Designing a Minibinder for an ArsR-Type Protein

A phenylalanine with an arginine beside it marks the helical site on this target, an HTH arsR-type domain-containing protein from Micrococcales.

Target sequence, possibly one domain of the protein: MSHTADLEAAAHLFRALSSSSRLGLLRLLREGAATVTQLAERSGLSQPLVSQHLRTLREAGLVNFTRTGRETHYSLADPHVAQLLDTVLAHVVEDRRCPA

Starting binder, 86 residues: SEAARKALRIEIELLESEIKDANEVIANAPIFIRKFEREARQGGVSEERRKLLLDLAQALKNLIAQLREEKKEAKRELAAAREALS

All structures and binding effects here are computed predictions, with no experimental measurement behind them. Each round edits the best design so far and is compared with it.

Round 1. Q: How does the starting binder fare with A29E in its first helix and E70D in its second?
A: It ranks worse, and both edits are dropped. Like the alanine, E29 touches target F14, and it adds a hydrogen bond to target S18, but the shorter D70 loses the salt bridge to target R15. Binder F36 gains contact with F14 as V25 loses it. Either edit could be responsible.

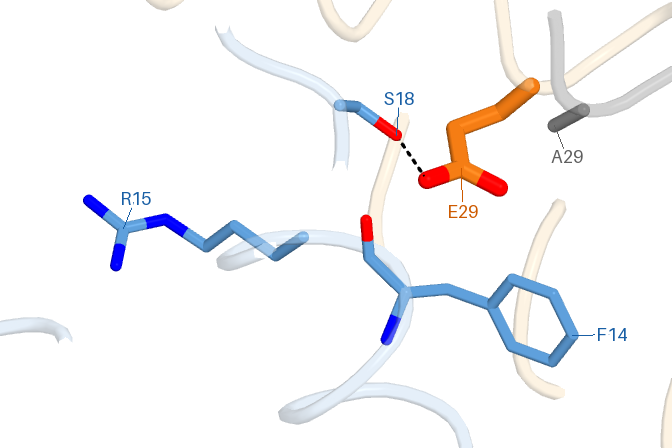
A29E beside target F14, R15 and S18, with the old side chain gray, the new one orange and target residues blue. The close-ups each come from a single predicted structure, whose polar contacts are dashed; the text counts only contacts that most of the models share.

Round 2. Q: What comes of N28L in the first helix with A59V in the second?
A: The pair scores above the start and is carried forward. N28 only grazes target F14 and S18, whereas leucine rests against both. Valine likewise turns alanine's faint contact with target L7 and A11 into packing. Filling these largely nonpolar gaps probably helps, though the credit cannot be divided.

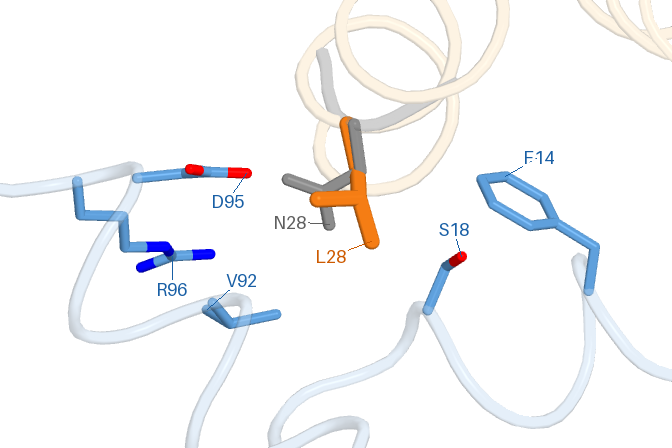
N28L with target F14, S18, V92, D95 and R96.

Round 3. Q: Where does L67E, in the second helix, leave the design?
A: It ranks better and becomes the best design so far. Leucine hardly reaches target R15, while glutamate forms a salt bridge with it. An acid may suit this positively charged neighborhood, even though binder E13, V25 and L63 each give up a packing contact.

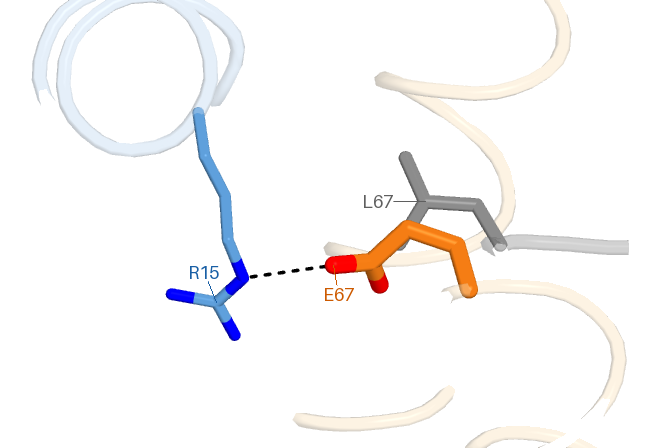
L67E next to target R15.

Round 4. Q: What does L56Y do in the second helix?
A: The ranking is essentially unchanged, so leucine stays. Both side chains lie against target L7, and the larger aromatic ring finds no additional partner.

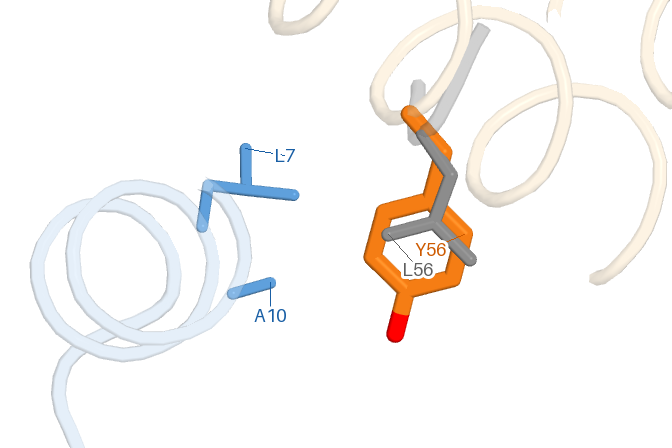
L56Y with target L7 and A10.

Round 5. Q: How do L14I and E24I, both in the first helix, turn out?
A: Together they score far below the best design so far. Binder I14 keeps leucine's contact with target L49. I24 touches target S18 and S19 but cannot make glutamate's hydrogen bonds to the side chain and backbone of target S20. That loss is the likelier cause, although the edits come together and other contacts shift too.

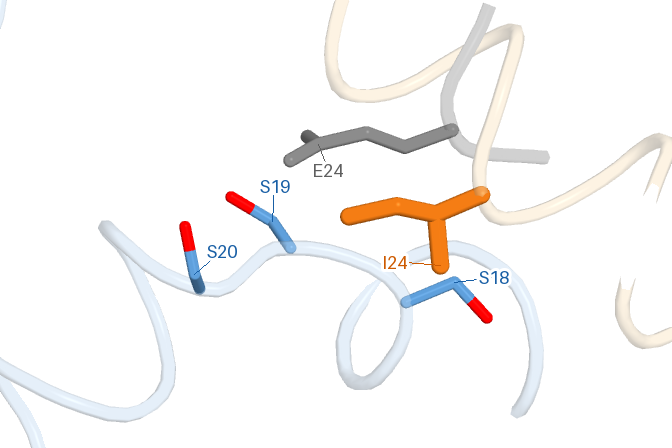
E24I with target S18, S19 and S20.

Round 6. Q: What follows from E67T?
A: The design ranks about level, and E67 is retained. Threonine gives up the salt bridge to target R15 and makes no lasting contact of its own. The bridge therefore seems dispensable, and may not explain the gain in round 3.

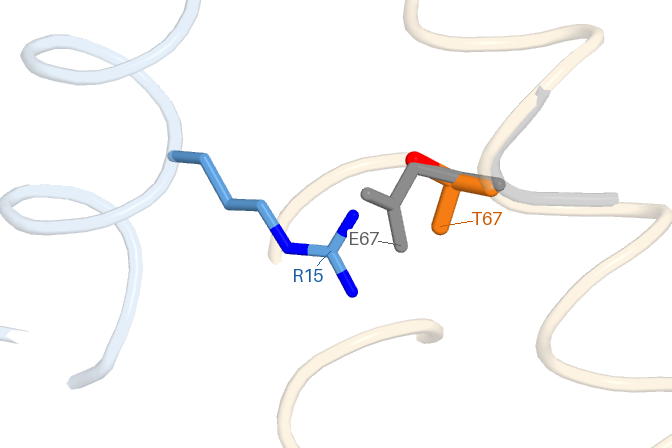
E67T next to target R15.

Round 7. Q: What happens with A29R in the first helix and K51R in the second?
A: This variant ranks far worse. R29 loses alanine's contact with target F14, while binder position 51 stays clear of the target with either side chain. A long, charged residue may fit poorly where alanine nestles by the ring, but its effect is not isolated.

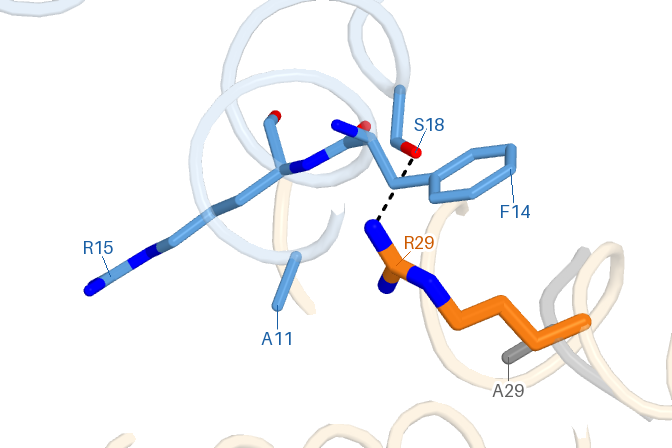
A29R with target A11, F14, R15 and S18.

Round 8. Q: How does the first helix take S17D with P30K?
A: It scores about the same, and neither edit is kept. D17 preserves serine's contact with target L49 and adds a hydrogen bond to target H53, with no evident net benefit. Neither proline nor lysine at binder position 30 engages the target consistently.

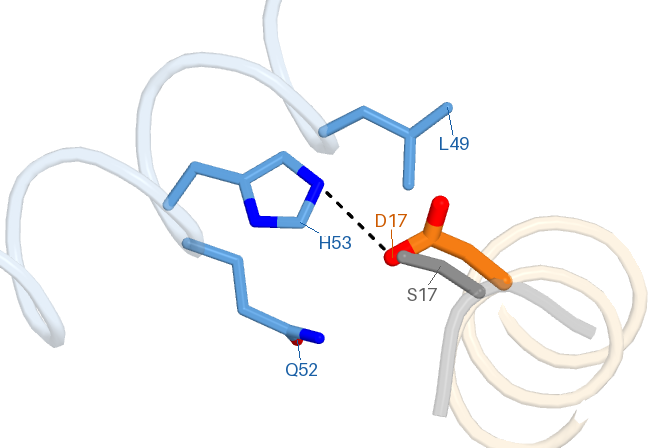
S17D with target L49, Q52 and H53.

Round 9. Q: Where does the design stand with E18K and E67I, one in each helix?
A: Its rank hardly moves, so the best design so far remains. Binder position 18 has no stable partner with either charge. I67 replaces the salt bridge with packing against target R15, again suggesting that position 67 need not be charged.

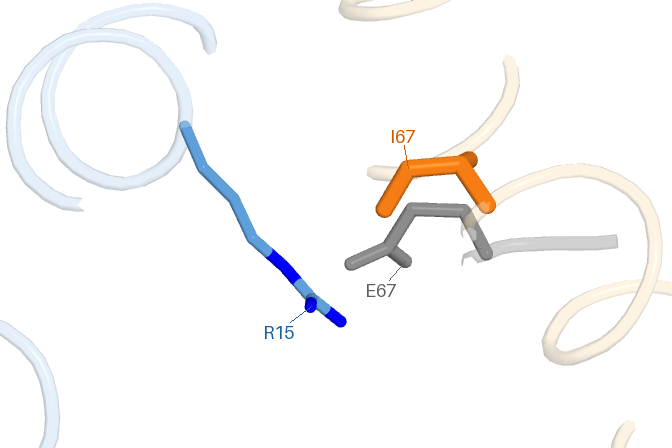
E67I next to target R15.

Round 10. Q: What if L28N and V59A restore the starting residues at those positions?
A: The result scores below the best design so far. N28 merely skims target F14 and S18, and A59 only brushes target L7, losing A11. This mirrors round 2 and supports the leucine and valine as a pair.

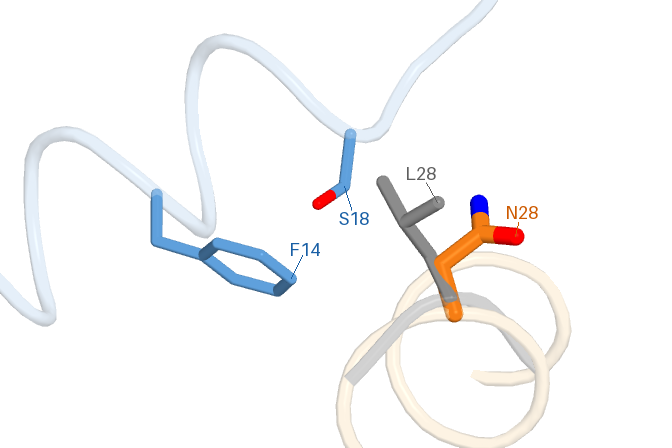
L28N with target F14 and S18.

Round 11. Q: What is the effect of L63H in the second helix?
A: The design ranks far worse. Leucine sits against target F14, whereas histidine leaves the ring, touching target A11 and hydrogen bonding to target E8. Binder V25 also loses contact with target R15. The new polar bond apparently cannot replace nonpolar cover for F14.

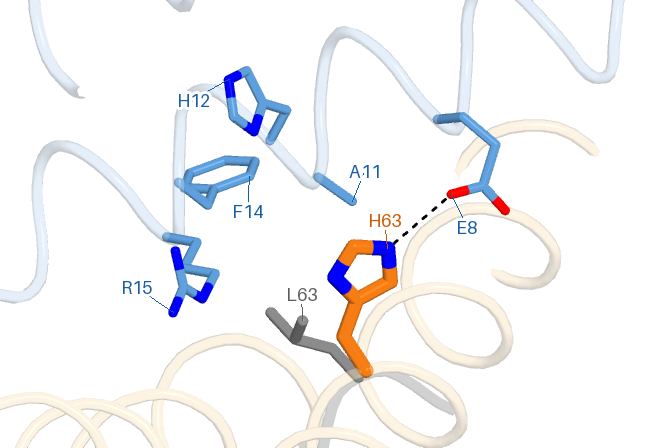
L63H with target E8, A11, H12, F14 and R15.

Round 12. Q: How do L28I and L63A fare together?
A: They score below the best design so far. I28 still meets target F14 and S18, but A63 loses F14 and only grazes target R15. New contacts, including a hydrogen bond from binder Q66 to R15, do not rescue the design. Losing L63 is a plausible cause, given round 11, though isoleucine may contribute.

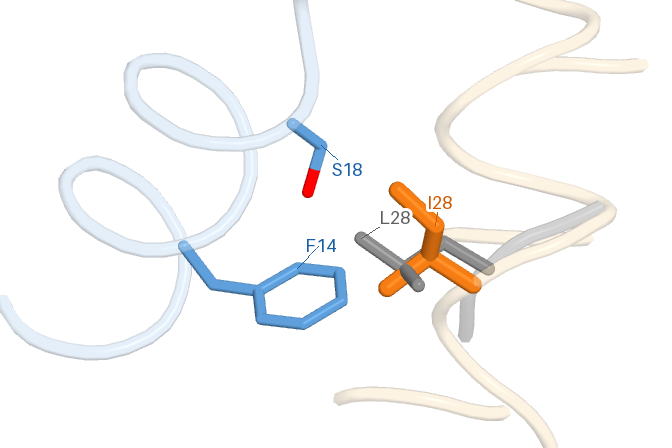
L28I with target F14 and S18.

Round 13. Q: What does E24H do on its own?
A: It scores far below the best design so far. Histidine touches target S18, but glutamate's contact with target S19 and its hydrogen bonds to target S20 disappear. A carboxylate seems well suited to accepting bonds from this serine's hydroxyl and backbone at the start of a helix.

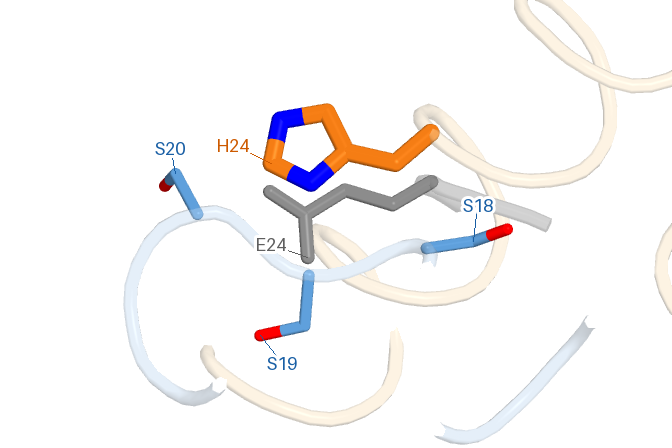
E24H with target S18, S19 and S20.

Round 14. Q: What comes of E18H with L28Q?
A: The pair ranks worse. Binder position 18 still has no regular target contact, while Q28 makes only glancing contact with target F14 and S18, where leucine fits closely. As with asparagine, a polar amide probably suits this spot less well, though E18H cannot be ruled out.

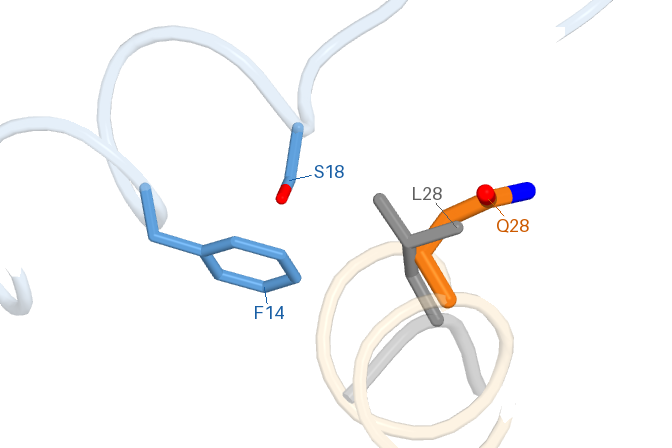
L28Q with target F14 and S18.

Round 15. Q: How does the design respond to E24K?
A: It ranks far worse. The complex can no longer be modelled with confidence, so lysine's contacts are unknown. Lysine reverses the charge and cannot accept glutamate's hydrogen bonds from target S20, which may account for the drop.

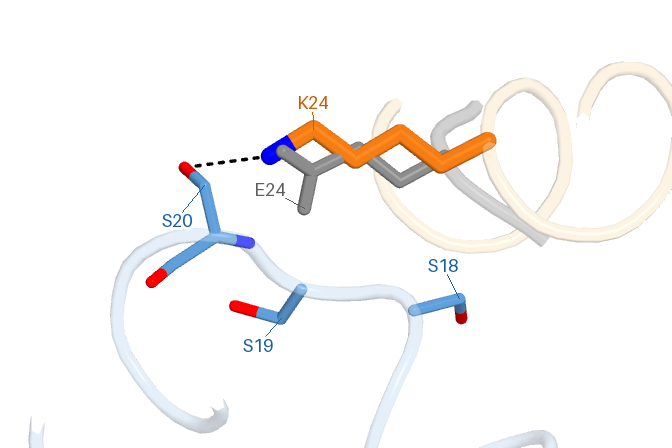
E24K with target S18, S19 and S20.

Round 16. Q: What does S17N do?
A: It scores much the same and is not adopted. Asparagine leans on target L49 just as serine does. With round 8, this suggests that binder position 17 accepts several small polar side chains.

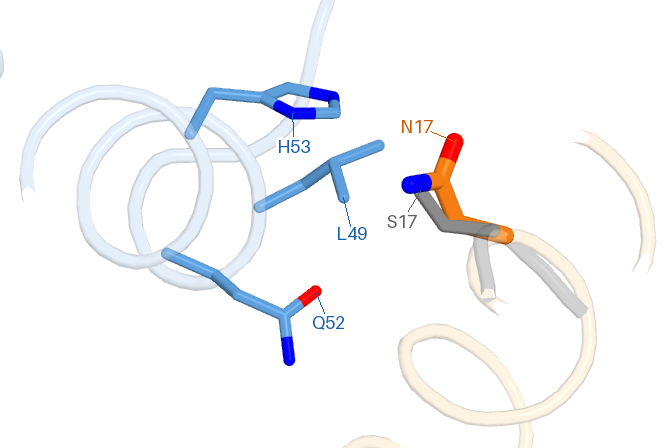
S17N with target L49, Q52 and H53.

The best design overall comes from round 3 and carries N28L, A59V and L67E. It ranks far better than the start, and its interface is predicted with confidence.

Final binder: SEAARKALRIEIELLESEIKDANEVIALAPIFIRKFEREARQGGVSEERRKLLLDLAQVLKNLIAQEREEKKEAKRELAAAREALS

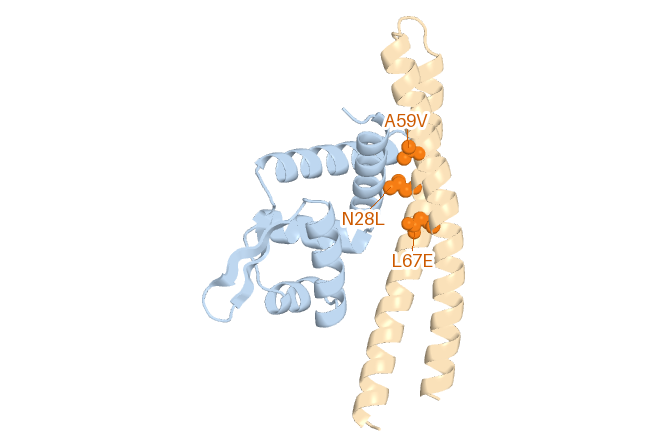
The final complex, with the target pale blue, the binder pale orange and side chains that differ from the start as orange spheres.

For this target, the predictions favor a nonpolar pocket around F14, formed by binder L28, A29, F32, L60 and L63, with L56 and V59 covering target L7. They also favor glutamate at binder position 24, hydrogen bonded to target S20. Nearby, binder D21 bonds to target S19 and R22, while I10 and L14 cover target P48 and L49, though these contacts are never tested singly.

There is more freedom at binder positions 17, 56 and 67. Small polar residues serve at 17, leucine or tyrosine at 56, and glutamate, threonine or isoleucine at 67, where the starting leucine ranks worse than glutamate.

The clearest changes to avoid are replacing E24 and putting histidine at 63. On the less certain evidence of paired edits, the predictions also disfavor amides at 28, long charged side chains at 29, and alanine at 59 or 63. An extra hydrogen bond is no guarantee of stronger predicted binding, especially when it comes at the cost of packing around target F14.